Student: The target is an acylphosphatase from an unclassified Reichenbachiella. Its site includes a loop from Gln17 to Phe20, a helix bearing Arg22, Ala23, Tyr26, Glu27 and Glu30, and nearby Asn40, Glu69, Phe70, Ile92 and Tyr94.

The target sequence is: MSSMEIGKSIIVKGKVQGVFFRASTYEVAERLGLTGWVMNRPDGSVEIEAHGDVADLAELVVWCGTGSEFSHVEEVVASDLLYEPSYDTFEIRY

The starting design, a 63-residue minibinder, is: SLEELSKYVRQLFDTIFEKILFELKSQISDPEEYRKIMKKIREKIDEQVKKDIEALKKAFEAQ

This is the structural model for those sequences.
């Protein structure tokens, strides 16, 4: 198969909170047809869980390296989820 | 501290923008119109955040 669906856990580090990163992630994920969530973590990073087509997830990971307009991304750590996520939408978690 | 308060202001406006995003997404079906309006709102919010942070800095310097 040239296309398959998987899940990714993504941690984005840098100046990524207070710069509309979650809203931008939401818009990218919606455009790509991904499900899951994005949230701010207490340590200043942004955490994402996303499920969908493997190529679309790769595009999301690439986008995370650029981030939102005023962000400064220092590191993106992406790994495959060991479980199958079951989300209906992509949401921002608080 | 000024740094902590500035961080709070930025996070507050992030949340406000996200709530506006969800409200308008349910009301605007044309994706291009939606993106155009959200861009304008984001620019205005960013402008206001900068003004509020600058006002906080001046208030702290006056003490």
């Amino acid at each position: 198969m040239s296309s398959m669906e998987i899940g990714k856990s993504i941690i984005v580090k840098g100046k990524v909170q207070g710069v509309f990163f979650r809203a931008s992630t939401y818009e990218v994920a919606e455009r790509l047809g991904l499900t899951g969530w994005v949230m701010n973590r207490p340590d200043g990073s942004v955490e994402i869980e996303a499920h969908g087509d493997v190529a679309d997830l790769a595009e999301l990971v690439v986008w995370c390296g650029t981030g939102s307009e005023f962000s400064h991304v220092e590191e993106v750590v992406a790994s495959d989820l060991l479980y199958e996520p079951s989300y209906d939408t992509f949401e921002i978690r608080y | 501290s000024l740094e902590e308060l500035s961080k709070y202001v930025r996070q507050l406006f992030d949340t406000i923008f996200e709530k506006i995003l969800f409200e308008l997404k349910s009301q605007i079906s044309d994706p291009e119109e939606y993106r155009k309006i959200m861009k304008k709102i984001r620019e205005k919010i960013d402008e206001q955040v900068k003004k509020d942070i600058e006002a906080l800095k001046k208030a702290f310097e006056a003490q």

Tutor: Every structure and outcome here comes from computation, not from an assay. Each step is compared with the parent, the best design so far.

Student: Would the binder bind better or worse after D14T?

Tutor: Far worse, by prediction. In the parent, Asp14 on the binder's first helix hydrogen-bonds to the backbone of target Gly18, Val19 and Phe20. With threonine, no reliable complex emerges. A carboxylate suits a loop's backbone NH groups, and a short, neutral side chain probably cannot substitute.

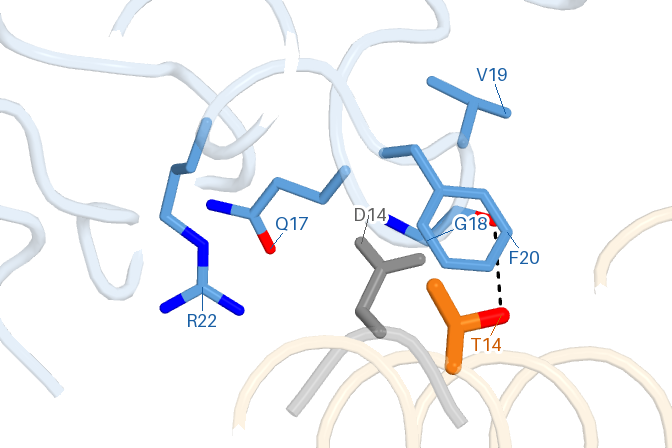
D14T is shown by the target loop from Gln17 to Phe20, with the old side chain gray, the new one orange and target residues blue. Dashes in these pictures mark polar contacts in a single prediction; the text counts only contacts that most of the models share.

Student: Is the interaction likely to be reinforced by D14L, F17M and K25R?

Tutor: No, likely badly undermined, leaving no dependable pose. In the parent, binder Phe17 rests on target Phe20 and Ala23, and binder Lys25 lies against Tyr26 and pairs with Glu30. Leucine cannot make Asp14's hydrogen bonds, a plausible cause, though the replacements are not separated.

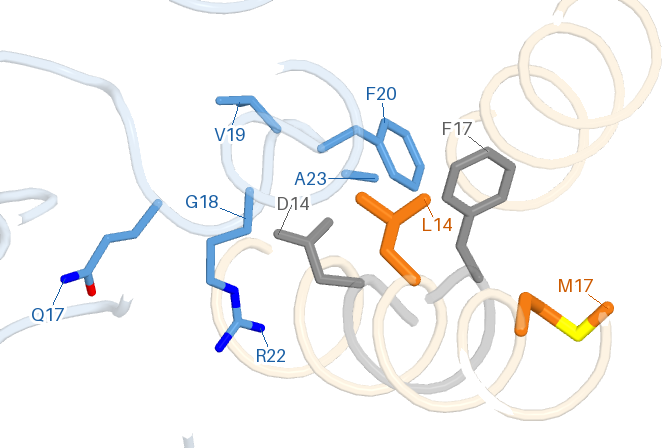
D14L and F17M are laid onto the parent's pose near target Gly18, Phe20 and Ala23.

Student: Does Q11E do anything to binding at all?

Tutor: Yes, it strengthens predicted binding. Binder Gln11 hydrogen-bonds to target Gln17, whereas Glu11 forms a salt bridge with Arg22 and a hydrogen bond to Asn40. A negative charge seems to suit that arginine's surroundings. This becomes the parent.

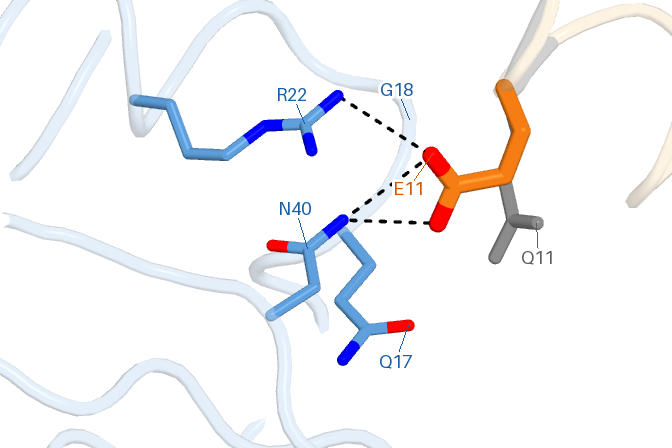
Q11E is shown with target Gln17, Arg22 and Asn40.

Student: Is binding gained or reduced with I16M?

Tutor: Neither; it's predicted to be about the same. Neither side chain at binder position 16 keeps contact with the target. A salt bridge appears between binder Arg42 and target Glu69 without evident benefit, and the parent stays.

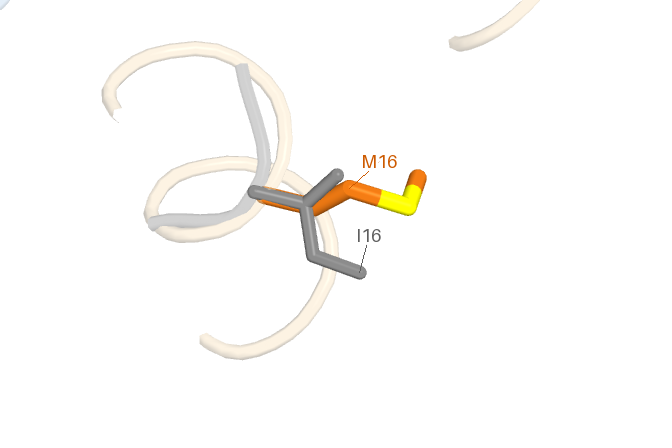
I16M is shown with no target residue close enough to draw.

Student: With E11G, does the binder become less sticky toward the target?

Tutor: Yes, it is modelled as less sticky. Glycine gives up the links to target Arg22 and Asn40, which supports their value, and it may also loosen the helix. Glu11 stays.

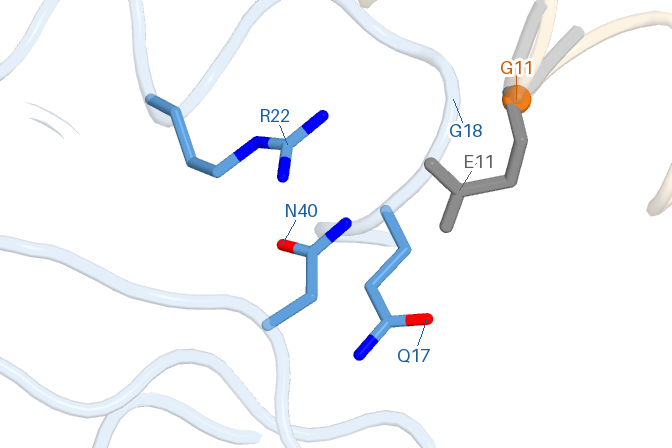
E11G is shown with target Arg22 and Asn40.

Student: Would binding be better or worse after F17D and D46E?

Tutor: Much worse, apparently, with no credible complex predicted. In the parent, binder Phe17 covers target Phe20 and Ala23, while Asp46, on the second helix, touches Phe70. Burying a charge against that nonpolar patch is probably costly, though D46E may contribute.

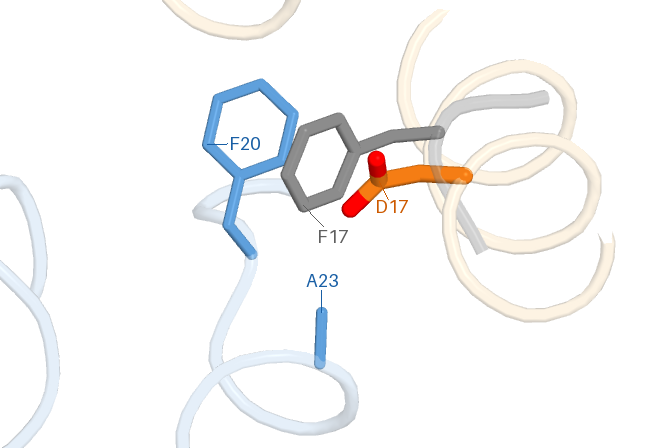
F17D is laid onto the parent's pose beside target Phe20 and Ala23.

Student: Are E18Y and R42H likely to reinforce the interaction?

Tutor: No, likely severely undermined; the binder finds no settled placement. The parent's Glu18 pairs with target Arg22, hydrogen-bonds to Tyr94 and touches Ile92, while its Arg42 leans on Phe20. A bulky, neutral tyrosine would forfeit the salt bridge, but histidine's share of the damage is unknown.

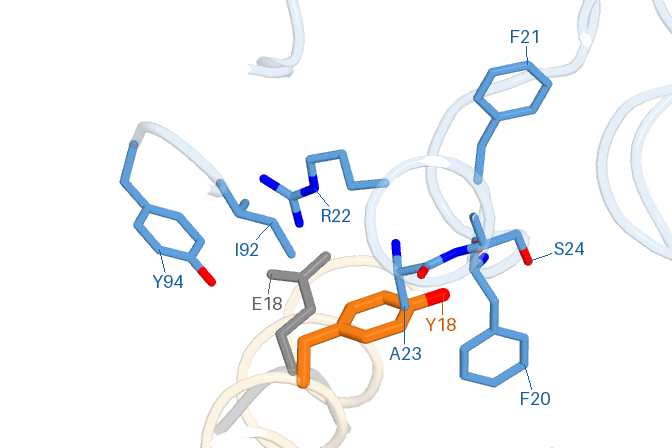
E18Y is laid onto the parent's pose near target Arg22, Ile92 and Tyr94.

Student: Do T15I and R42M do anything to binding?

Tutor: Yes, they strengthen it in the prediction. Binder Ile15, like the threonine, only grazes target Arg22 and Tyr94. Met42 keeps the arginine's contact with Phe20 and adds Phe70, and a flexible nonpolar chain plausibly suits those rings. Elsewhere, binder Tyr34 meets Glu27, and Asp14 loses its bond to Val19. Neither replacement earns the credit alone, and both carry forward.

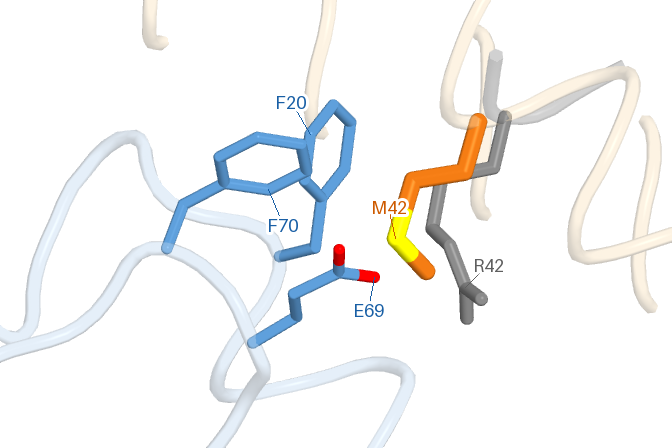
R42M is shown with target Phe20, Glu69 and Phe70.

Student: Is binding gained or reduced with R10Y and F17M?

Tutor: Sharply reduced, the prediction says, with no trustworthy pose. In the parent, binder Arg10 touches target Gly18, and Phe17 sits on Phe20 and Ala23. Both sets containing F17M fare badly, but methionine always has company, so its role is unclear.

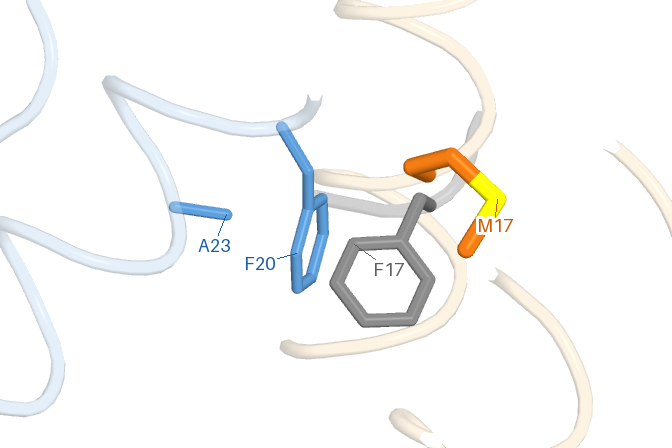
F17M is shown beside target Phe20 and Ala23.

Student: With L21Y and Y34Q, does the binder become less sticky?

Tutor: Yes, it is expected to be far less sticky. Binder Leu21 fits against target Ala23, Tyr26 and Glu27, and tyrosine loses Ala23, perhaps being too large to sit as closely. Gln34 drops Tyr34's hydrogen bond and packing with Glu27. New contacts from binder Lys39 to Glu69 and Glu43 to Phe70 do not compensate.

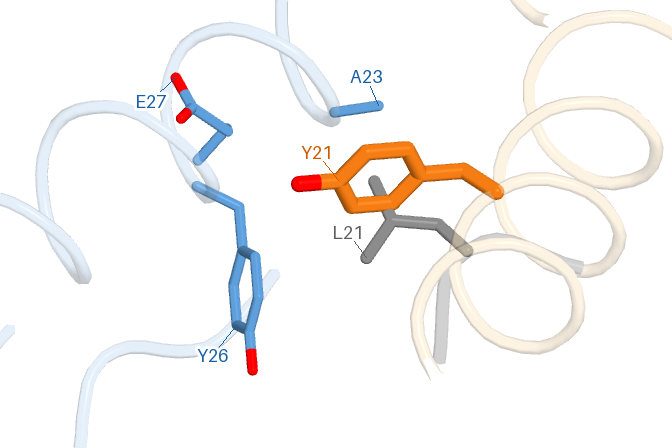
L21Y is shown with target Ala23, Tyr26 and Glu27.

Student: Would the binder bind better or worse after E18R?

Tutor: Far worse, as modelled, and no convincing complex remains. Binder Glu18 nestles among target Arg22, Ala23, Ile92 and Tyr94. Arginine would turn the salt bridge with Arg22 into repulsion and add bulk. Since this replacement comes alone, it argues directly for keeping the glutamate.

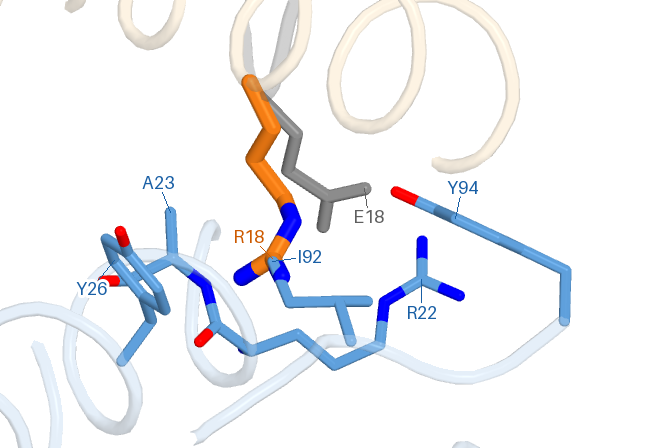
E18R is laid onto the parent's pose near target Arg22, Ala23, Ile92 and Tyr94.

Student: Is the interaction likely to be reinforced by L21K, M42K and I45V?

Tutor: No, likely greatly undermined, with the pose left uncertain. The parent's Leu21 lies on the target helix, Met42 on Phe20 and Phe70, and Ile45 on Phe20. Adding charges and shortening the isoleucine probably erodes this nonpolar packing, though the blame cannot be divided.

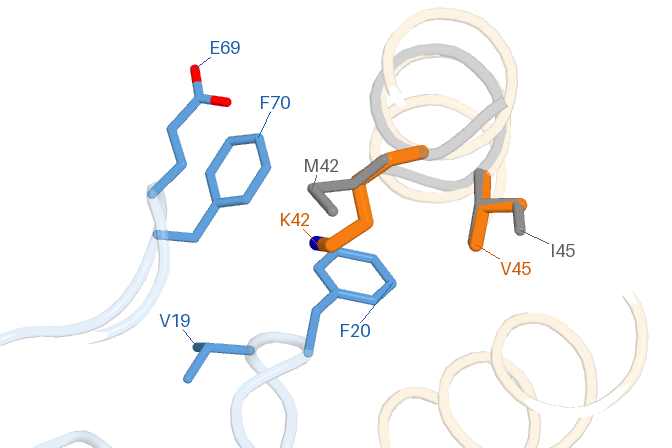
M42K and I45V are laid onto the parent's pose near target Phe20 and Phe70.

Student: Do D14R and K39Y do anything to binding?

Tutor: Yes, they weaken predicted binding greatly, and no reliable placement survives. The parent's Asp14 bonds to the backbone of target Gly18 and Phe20, and its Lys39 pairs with Glu69. Both interactions are given up. Arginine cannot accept those hydrogen bonds, which fits the other results at position 14.

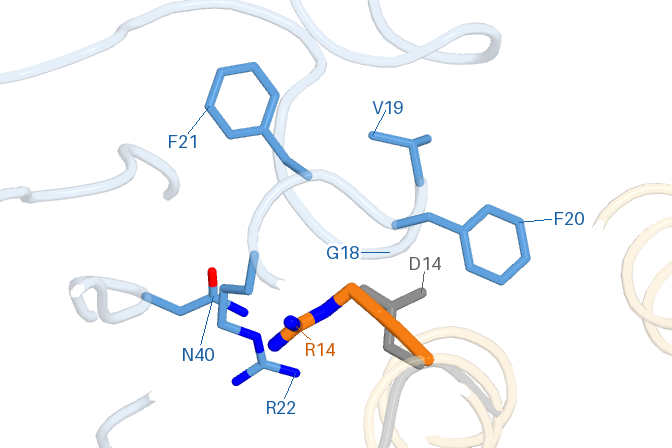
D14R is laid onto the parent's pose near target Gly18, Val19, Phe20 and Arg22.

Student: Is binding gained or reduced with F13K and L21G?

Tutor: Heavily reduced in the prediction, and the binder shifts. Its Phe13 only brushes target Phe20, whereas Lys13 bonds to the Gly18 backbone. Gly21 loses the leucine's hold on Ala23, Tyr26 and Glu27. Binder Asp14 turns toward Asn40 and stops packing on Phe20, Phe17 leaves Ala23, and Glu18 stops packing on Arg22. Leucine may help keep the helix seated, though Lys13 could also move it.

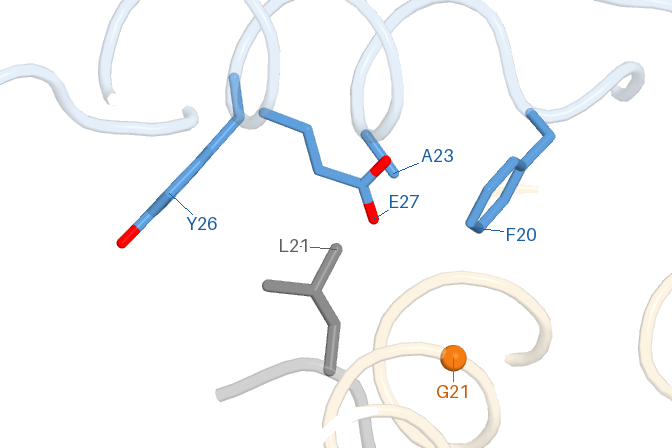
L21G is shown with target Phe20, Ala23, Tyr26 and Glu27.

Student: With Y34R, does the binder become less sticky?

Tutor: No, it is predicted to become stickier. Binder Tyr34 touches and hydrogen-bonds to target Glu27, while Arg34 makes no lasting contact, so the contacts do not explain the gain. Longer-range attraction to the acidic Glu27 and Glu30 is one possibility. This is the new parent.

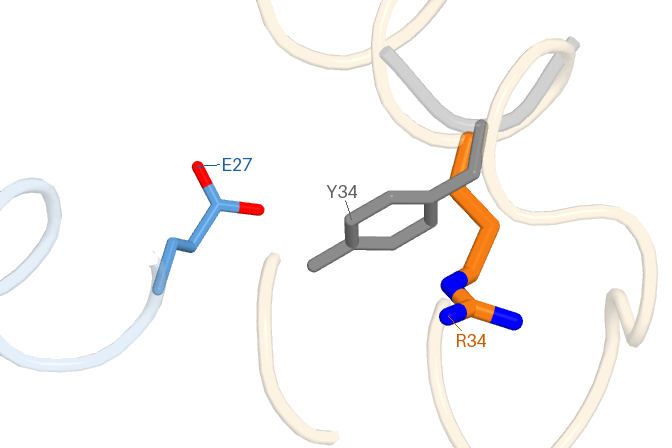
Y34R is shown beside target Glu27.

Student: Would binding be better or worse after F17Y and K25W?

Tutor: Much worse, apparently, with no dependable pose predicted. The parent's Phe17 contacts target Phe20 and Ala23, and its Lys25 lies along Tyr26. Tyrosine could push a hydroxyl into a nonpolar spot, and tryptophan adds bulk while removing a positive charge near Glu30. Either could be responsible.

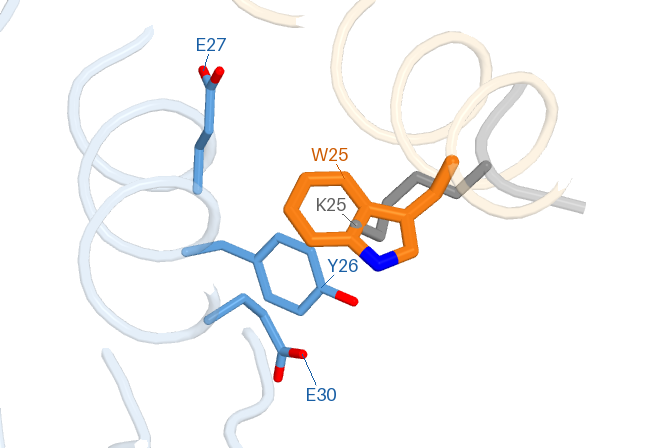
K25W is laid onto the parent's pose near target Tyr26, Glu27 and Glu30.

Student: Is the interaction likely to be reinforced by F17I and E43R?

Tutor: Yes, likely reinforced. Binder Ile17 keeps target Phe20 but lets go of Ala23. Binder Glu43 sits near the like-charged Glu69, whereas Arg43 forms a salt bridge with it and packs on Phe70. Turning repulsion into attraction is a reasonable explanation, though not isolated.

Elsewhere in the binder, Asp14 regains its bond to Val19 and pairs with Arg22, and Arg34 pairs with Glu30, while Lys39 loses Glu69 and Met42 loses Phe70. Both replacements carry forward.

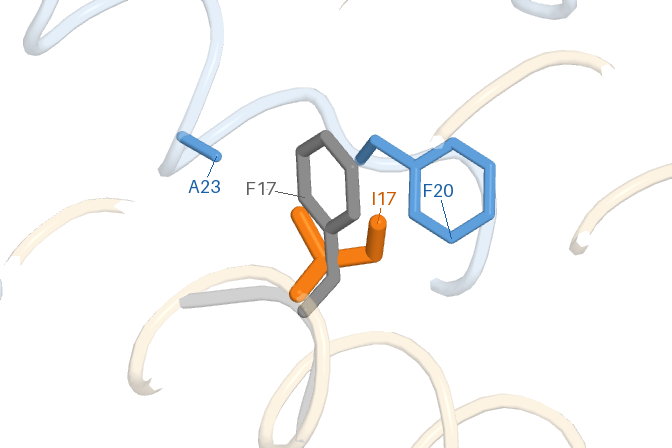
F17I is shown with target Phe20 and Ala23.

Student: Do I17A, M42Y and V49K do anything to binding?

Tutor: Yes, they strengthen modelled binding. Binder Ala17 still touches target Phe20. Tyr42 keeps methionine's contact with Phe20, extends to Ala23 and hydrogen-bonds to Glu27. Lys49 bonds to the Gly18 backbone, where valine makes no steady contact. Binder Asp46 also gains Phe20, while Arg10 leaves Gly18 and Asp14 loses its pairing with Arg22. The small alanine may make room for the tyrosine, but their effects are not separated. All are kept.

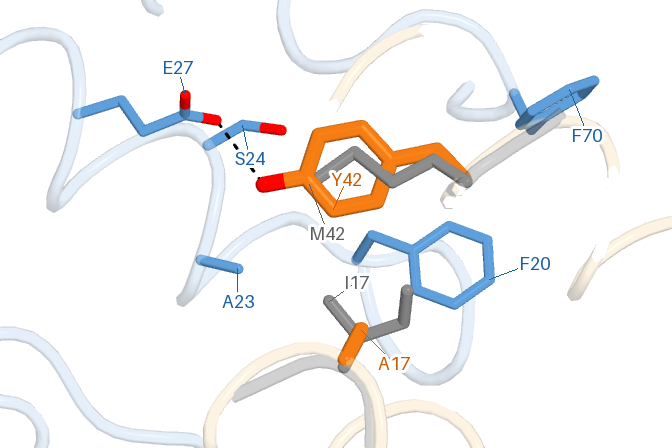
M42Y and I17A are shown with target Phe20, Ala23 and Glu27.

Student: Which design is best overall?

Tutor: That one. It carries Q11E, T15I, F17A, Y34R, R42Y, E43R and V49K, and is predicted to bind far better than the start, with a confidently modelled interface.

Its sequence is: SLEELSKYVRELFDIIAEKILFELKSQISDPEERRKIMKKIYRKIDEQKKKDIEALKKAFEAQ

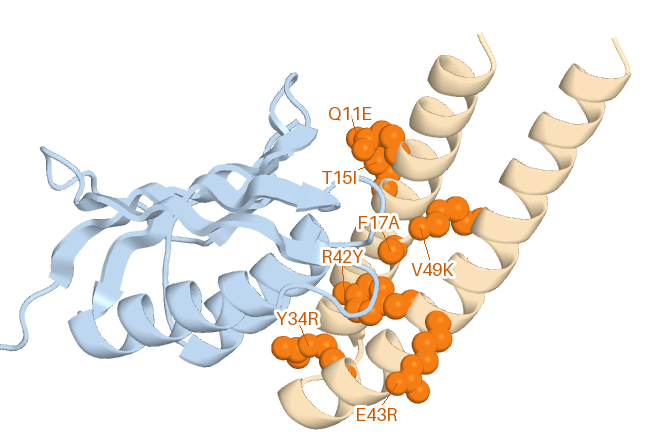
The final complex shows the target in pale blue and the binder in pale orange, with side chains that differ from the start as orange spheres.

Student: So what does this target want from a binder?

Tutor: The predictions favor acidic side chains along the binder's first helix: Asp14 for the backbone from Gly18 to Phe20, Glu18 for Arg22 and Tyr94, and Glu11 for Arg22. They favor nonpolar packing nearby, with Leu21 on Ala23 and Tyr26, Phe22 on Tyr26 and Ile92, and Ile45 on Phe20. Binder position 17 can be small and nonpolar, at least when Tyr42 spans Phe20, Ala23 and Glu27.

Around the edges, they favor positive charges, with binder Lys25 and Arg34 facing Glu30 and Arg43 facing Glu69, while Lys49 reaches the Gly18 backbone. They disfavor replacing Asp14 or Glu18 and stripping away Glu11. On weaker evidence, from combined replacements, avoid a charge at binder position 17 and a charged, aromatic or missing side chain at position 21.